Scientist: The target is a bacterial DNA polymerase beta domain protein region: MHGTDPIETAIANHPELETVLLFGSLAQGRARADSDVDIAVQARHALSAEEKMALIADLADTTGRAVDLVDLRTVGEPLLGQILAHGRRIRGSDAAYAALISRHVFDNEDFMPYVRRMLAERRKAWIG

The starting design is a 78-residue minibinder: MSKKVRKLLFAVAMVIAKLLAMGNRPMTPEEAKEIIRTLEEIEKKLKAQKKKSKMVKLLLEIAEELLKDIREVLEAIQ

The two are predicted to dock like this:
Amino acid sequence: MHGTDPIETAIANHPELETVLLFGSLAQGRARADSDVDIAVQARHALSAEEKMALIADLADTTGRAVDLVDLRTVGEPLLGQILAHGRRIRGSDAAYAALISRHVFDNEDFMPYVRRMLAERRKAWIG
Amino acid sequence: MSKKVRKLLFAVAMVIAKLLAMGNRPMTPEEAKEIIRTLEEIEKKLKAQKKKSKMVKLLLEIAEELLKDIREVLEAIQ
Repeated sequence: MHGTDPIETAIANHPELETVLLFGSLAQGRARADSDVDIAVQARHALSAEEKMALIADLADTTGRAVDLVDLRTVGEPLLGQILAHGRRIRGSDAAYAALISRHVFDNEDFMPYVRRMLAERRKAWIG
Repeated sequence: MSKKVRKLLFAVAMVIAKLLAMGNRPMTPEEAKEIIRTLEEIEKKLKAQKKKSKMVKLLLEIAEELLKDIREVLEAIQ
């Protein structure tokens, strides 16, 4: 069951999106009432300006928040690394996510702090 | 970058992607053991590279950090 999560509601109208990552304060559980929706997406095709505007409008309508949309197809560093380190995967296969990680590692030699942070954040849950 | 190293980069990235997909739940001993076996094979192939490029050294560092963490998790849950 879904339909109570406004972000998932908006992205349900956009099946062309193969990867959707939430980042920023919402992803980190630090959102305030006026926090933006920071969202990064990748579709099967390069998104047109009209397609981006429609997605932004749907997200704004369902969340009541301003939207900062990042296109994963073109995003550069350091933002890509921050998205991978602190973001949450809303939609996307393991293979699609691995391709983003591979791109980041290829372009950025200081990846180790992000690996350590990701492991530290999950260790307690993995042990139970 | 050689074809072998590119494949090893993707293999490391797949392990990370799978670990992230597990989310905030207990890992089973079977899951931990499979991740360790995968990382040990990756590490073996990286150590076998004739040229220790910056990328090979980075991938080894990542694999060793992942191995250290998951071995500690396995020890704690068994």

How does it sit?

Colleague: The structures are computed, and each effect on binding is a prediction from the modelled interface, with nothing measured. Binder helix 1 lays L9, F10, A13, M14 and A17 along the target helix from D94 to V105. The following loop hydrogen-bonds to target W126. Helix 3 covers target M112, V115, L119 and I127, with salt bridges to E109, R116 and R123.

Scientist: What does M22F+R25K do?

Colleague: Predicted affinity is about the same. In helix 1, F22 rests against target W126, which methionine only grazes. Loop residue 25 skims target A125 and W126 either way. The added aromatic contact brings no evident gain, so the starting design remains the current lead.

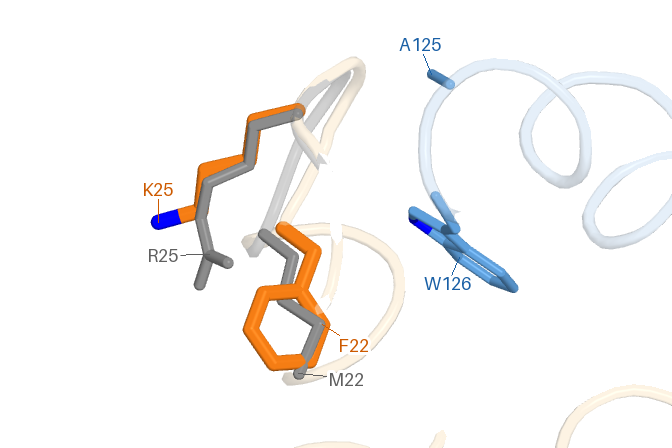
M22F and R25K near target A125 and W126, with old side chains gray, new ones orange and target residues blue. The close-ups each come from a single predicted structure, whose polar contacts are dashed; the discussion ignores those that don't recur across predictions.

Scientist: And I16M+E61W?

Colleague: Predicted affinity is lower. Binder residue 16 keeps target I101 but exchanges F111 for M118. In helix 3, W61 lies against target M112, V115 and R116, giving up glutamate's salt bridge to R116. Either substitution could be responsible, and neither is kept.

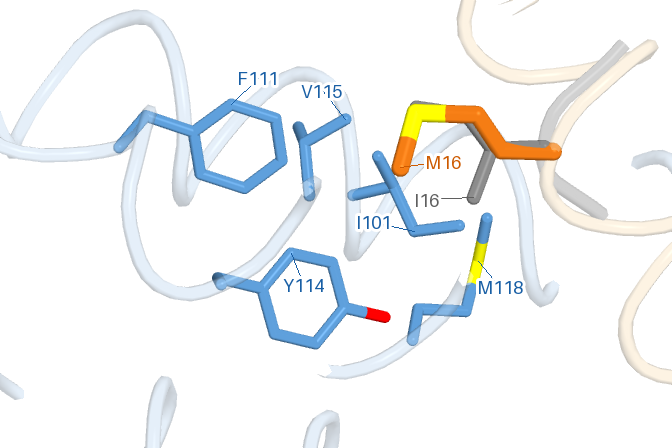
I16M among target I101, F111 and M118.

Scientist: What about L9H+L58M?

Colleague: This variant is predicted to diminish binding. Binder H9 keeps target S102 and V105 and adds F106, while residue 58 in helix 3 shifts from target M112 to V105. Polar histidine may suit that greasy patch less than leucine, though its effect isn't isolated.

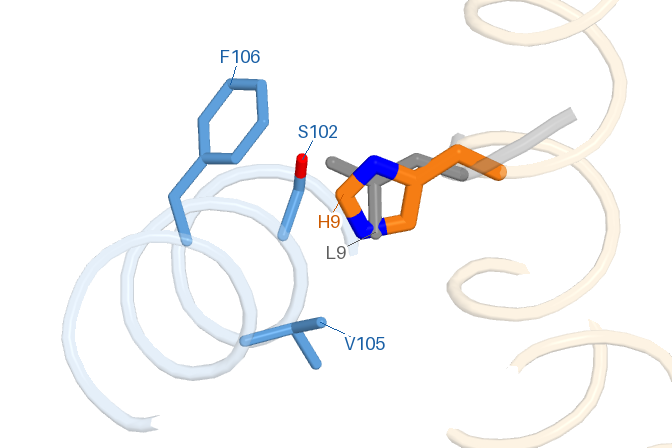
L9H beside target S102, V105 and F106.

Scientist: How does K18R+L20P+D69E fare?

Colleague: Predicted affinity hardly moves, so the current lead stands. Binder R18 still meets target D94, and E69 preserves the salt bridge to target R123. Proline loses most of leucine's contact with target Y97, M118 and R122, hinting that leucine contributes little there.

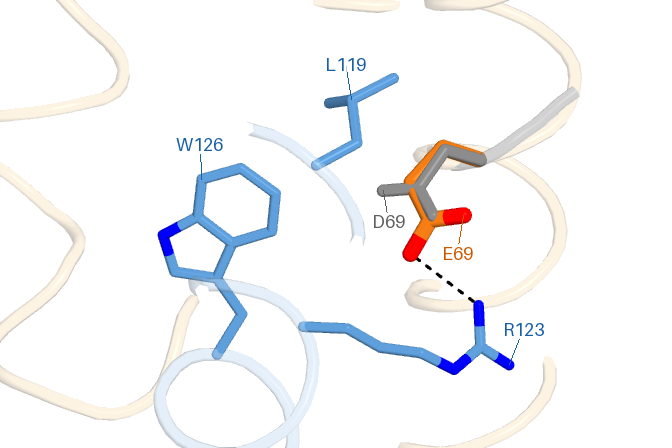
D69E near target L119, R123 and W126.

Scientist: What happens with L20D+A63V?

Colleague: Predicted affinity is higher, and this becomes the current lead. In helix 1, D20 still touches target Y97 and now forms salt bridges with R89 and R122. The backbones of binder L19 and D20 also hydrogen-bond to R122. Residue 63 has no lasting target contact before or after, so placing a negative charge between two arginines is the likelier explanation, although both substitutions carry forward.

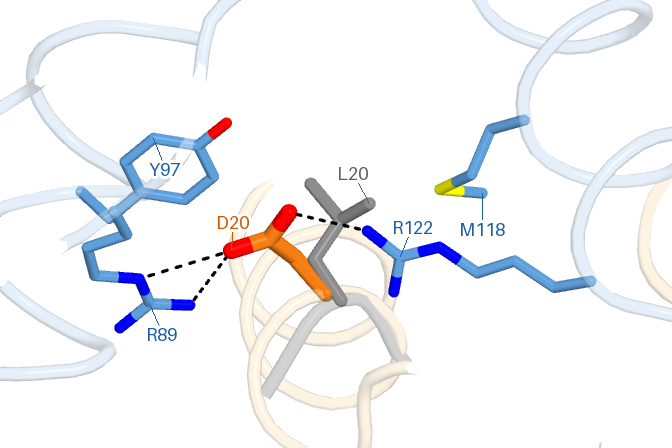
L20D among target R89, Y97, M118 and R122.

Scientist: And A17I+M27L+E72N?

Colleague: Predicted affinity is far lower, and the binder cannot be placed reliably. In the current lead, A17 nestles against target D94, Y97 and A98, M27 holds target W126, and E72 pairs with target R123. Isoleucine may be too bulky at 17, but that is conjecture.

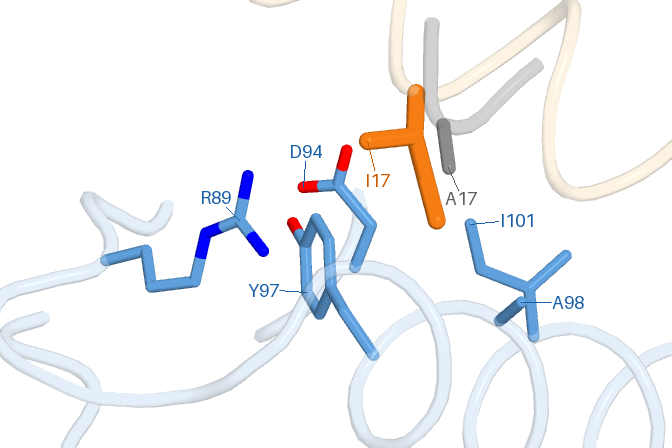
A17I near target R89, D94, Y97 and A98.

Scientist: What does D20F do alone?

Colleague: It is predicted to diminish binding. The ring contacts target Y97, Y114 and M118, but the salt bridges to R89 and R122 disappear. Hydrophobic contact apparently cannot replace that charge pairing, so D20 stays.

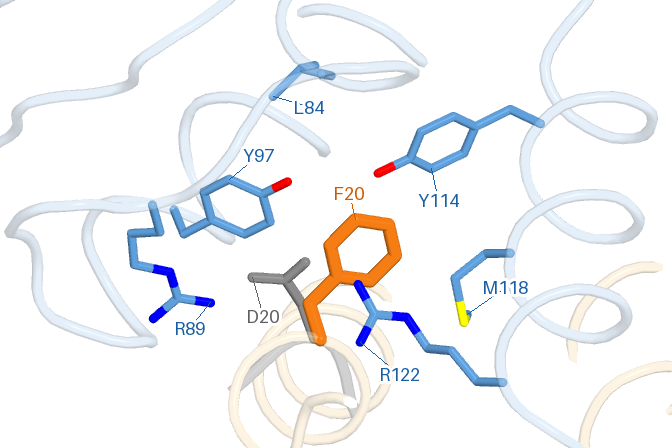
D20F among target R89, Y97, Y114, M118 and R122.

Scientist: How about A13E+A17D+D20K?

Colleague: Predicted affinity drops steeply, with no trustworthy binding arrangement. The original alanines sit against target A98, and D20 pairs with arginines. Burying new charges and bringing lysine toward positive residues could both hurt, but their shares are unknown.

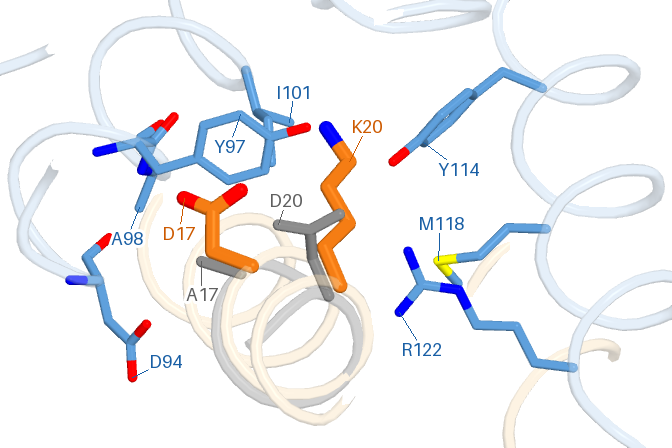
D20K and A17D, with the variant laid onto the earlier design's pose, near target D94, Y97, A98 and R122.

Scientist: And I62M?

Colleague: It is predicted to boost binding greatly, giving a new current lead. This helix 3 residue keeps target F111 and M112 and loses V115, so the contacts alone don't explain the gain. Flexible, unbranched methionine may fit this hydrophobic surface more comfortably than isoleucine.

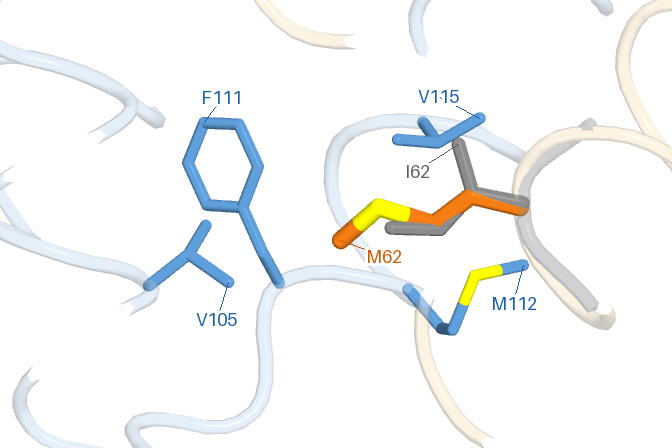
I62M beside target V105, F111, M112 and V115.

Scientist: What about R25K by itself?

Colleague: Predicted affinity is essentially unchanged, and R25 stays. Both positive side chains merely brush target A125 and W126, suggesting this loop position adds little.

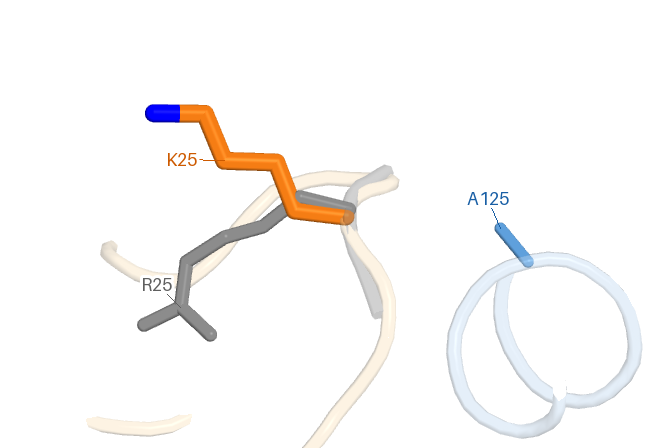
R25K near target A125.

Scientist: What comes of S53T+D69T?

Colleague: Predicted binding holds level, so neither is adopted. Binder loop residue 53 makes no consistent target contact in either form. In helix 3, T69 touches target L119 and R123 without aspartate's salt bridge, which therefore seems dispensable.

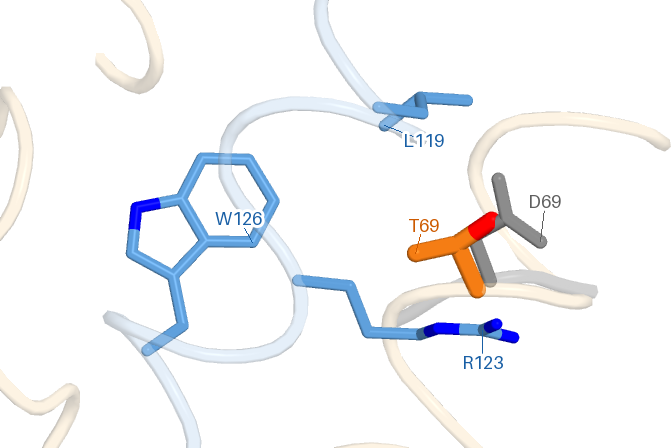
D69T beside target L119, R123 and W126.

Scientist: And D20L+A21G+D69E?

Colleague: Predicted affinity is lower. Binder L20 meets target Y97 and M118 but forfeits the arginine salt bridges. Residue 21 stays at the fringe of the interface, and E69 still pairs with target R123. Losing D20 is a plausible cause, though glycine could also loosen helix 1.

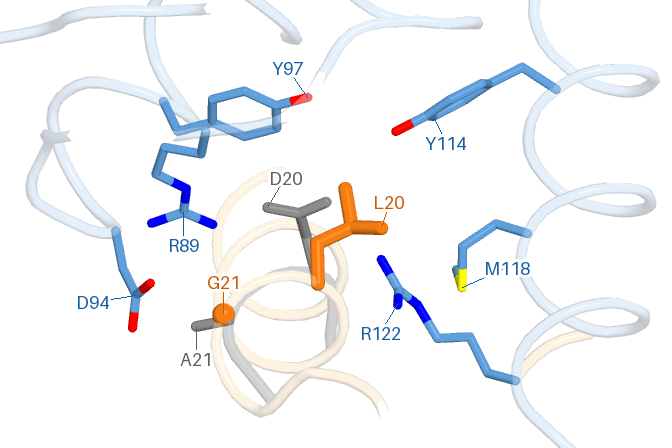
D20L and A21G near target R89, D94, Y97 and R122.

Scientist: How does L9E+L19Q+D20E compare?

Colleague: The combination is predicted to diminish binding. Binder E9 gains a hydrogen bond to target S102 but leaves V105. Binder Q19 keeps target W126 while losing M118 and the backbone bond to R122. The longer acid at 20 bridges to target R89 but no longer R122. Lost hydrophobic contact and altered charge geometry may both matter.

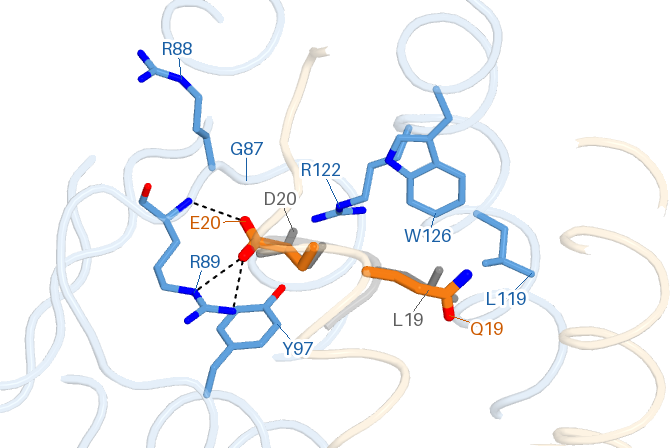
D20E and L19Q near target R89, Y97, R122 and W126.

Scientist: What about F10A+A13Q+D20S?

Colleague: Predicted affinity is far lower, and the variant's placement is too uncertain to read contacts. It removes the ring covering target A95, A98 and A99, enlarges an alanine facing A98 and I101, and neutralizes binder residue 20. Any of these could contribute.

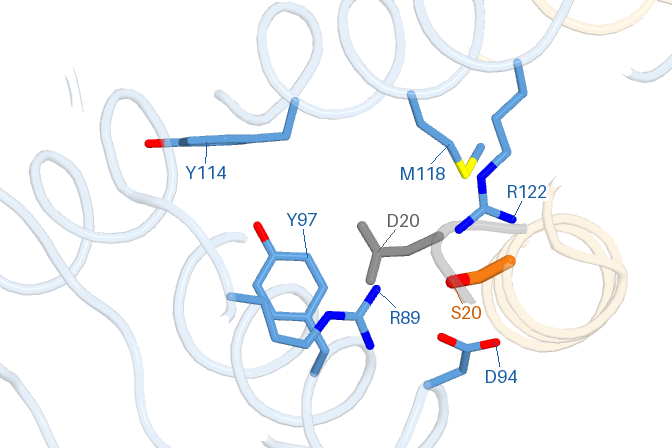
D20S near target R89, Y97 and R122.

Scientist: And D20L+M62I+D69T?

Colleague: This is predicted to diminish binding sharply. Binder L20 touches target Y97, M118 and R122 without salt bridges, I62 trades target F111 for V115, and T69 retains only target L119. Undoing the earlier substitutions at 20 and 62 probably explains much of the loss.

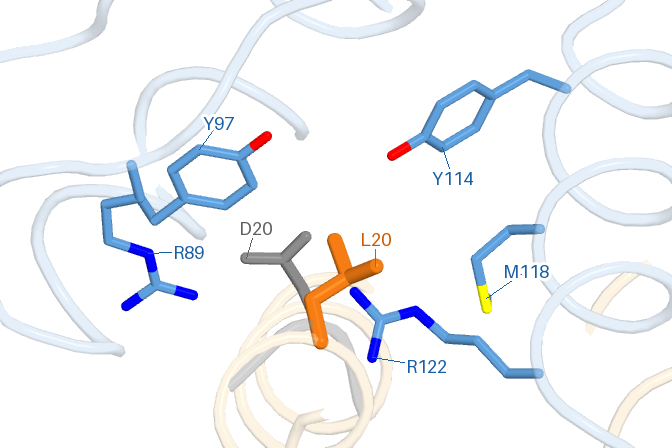
D20L among target R89, Y97, M118 and R122.

Scientist: What does M22I+L66M+D69T do?

Colleague: Predicted affinity is higher, and all three enter the current lead. Binder residue 22 still only grazes target W126, while M66 in helix 3 keeps target L119 and releases V115. T69 loses its salt bridge but lies against target L119, R123 and W126. Since D69T makes no evident difference alongside S53T, the gain may depend on the other substitutions or the combination.

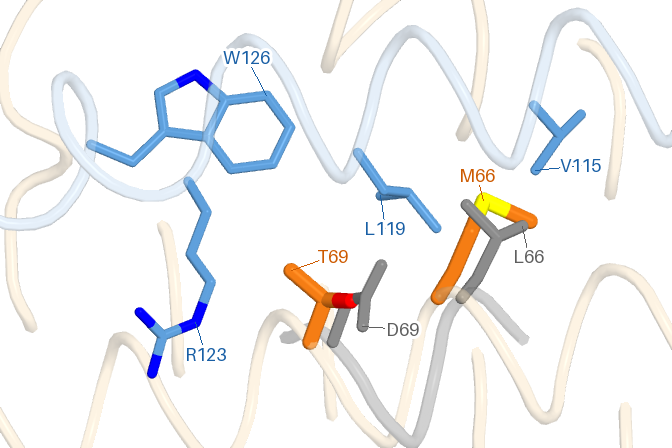
D69T and L66M near target V115, L119, R123 and W126.

Scientist: How about D20I?

Colleague: Predicted affinity is much lower. Isoleucine preserves contact with target Y97 and the backbone hydrogen bond to R122, but cannot form the salt bridges. As with phenylalanine, this points to the value of aspartate's charge.

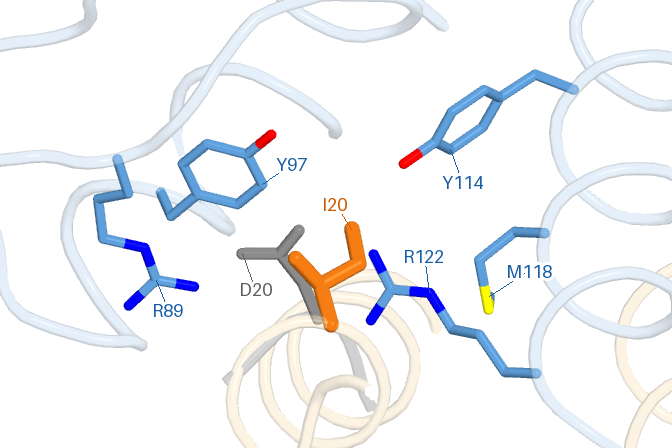
D20I beside target R89, Y97 and R122.

Scientist: And E61D+E72W?

Colleague: The pair is predicted to diminish binding and is not kept. In helix 3, the shorter D61 still touches target M112 but loses the salt bridge to R116. W72 leans on target R123 and I127 in place of a salt bridge to R123. Either lost pairing could matter.

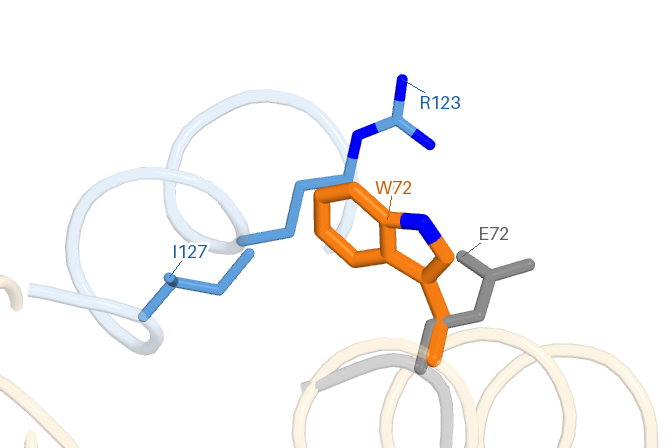
E72W near target R123 and I127.

Scientist: Which design comes out best overall?

Colleague: The one carrying L20D+M22I+I62M+A63V+L66M+D69T, with a confidently modelled interface and far higher predicted affinity than the start: MSKKVRKLLFAVAMVIAKLDAIGNRPMTPEEAKEIIRTLEEIEKKLKAQKKKSKMVKLLLEMVEEMLKTIREVLEAIQ

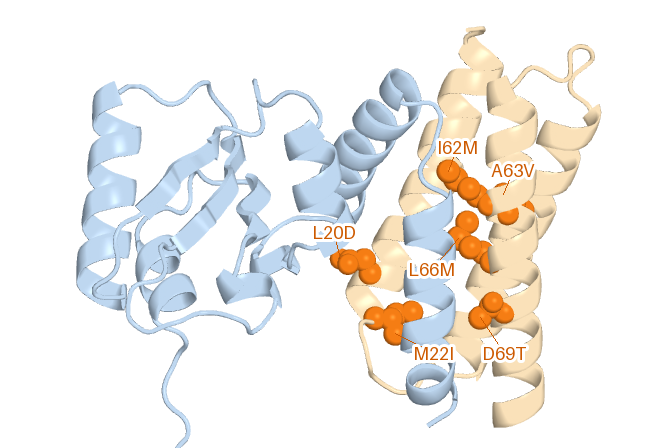
The final complex, with the target pale blue, the binder pale orange and side chains that differ from the start as orange spheres.

Scientist: So what does this target want from a binder?

Colleague: The predictions most clearly favor aspartate at binder position 20, between target R89 and R122, and methionine at 62, against target F111 and M112. Single substitutions support both.

The remaining evidence comes from combined substitutions and is less certain. In helix 1, it favors small alanines at 13 and 17 and hydrophobic L9, F10, I16 and L19. In helix 3, it favors keeping E61 and E72 opposite target R116 and R123, and placing M66 and T69 over target L119, together with I22. Binder M27, I70, V73 and I77 cover target W126 and I127 in the model, though their individual importance is untested. Position 25 accepts either arginine or lysine, and 69 need not be charged.

The predictions argue against hydrophobic replacements for D20, larger side chains at 13 or 17, polar ones at 9 or 19, and exchanging the glutamates at 61 or 72 for tryptophan.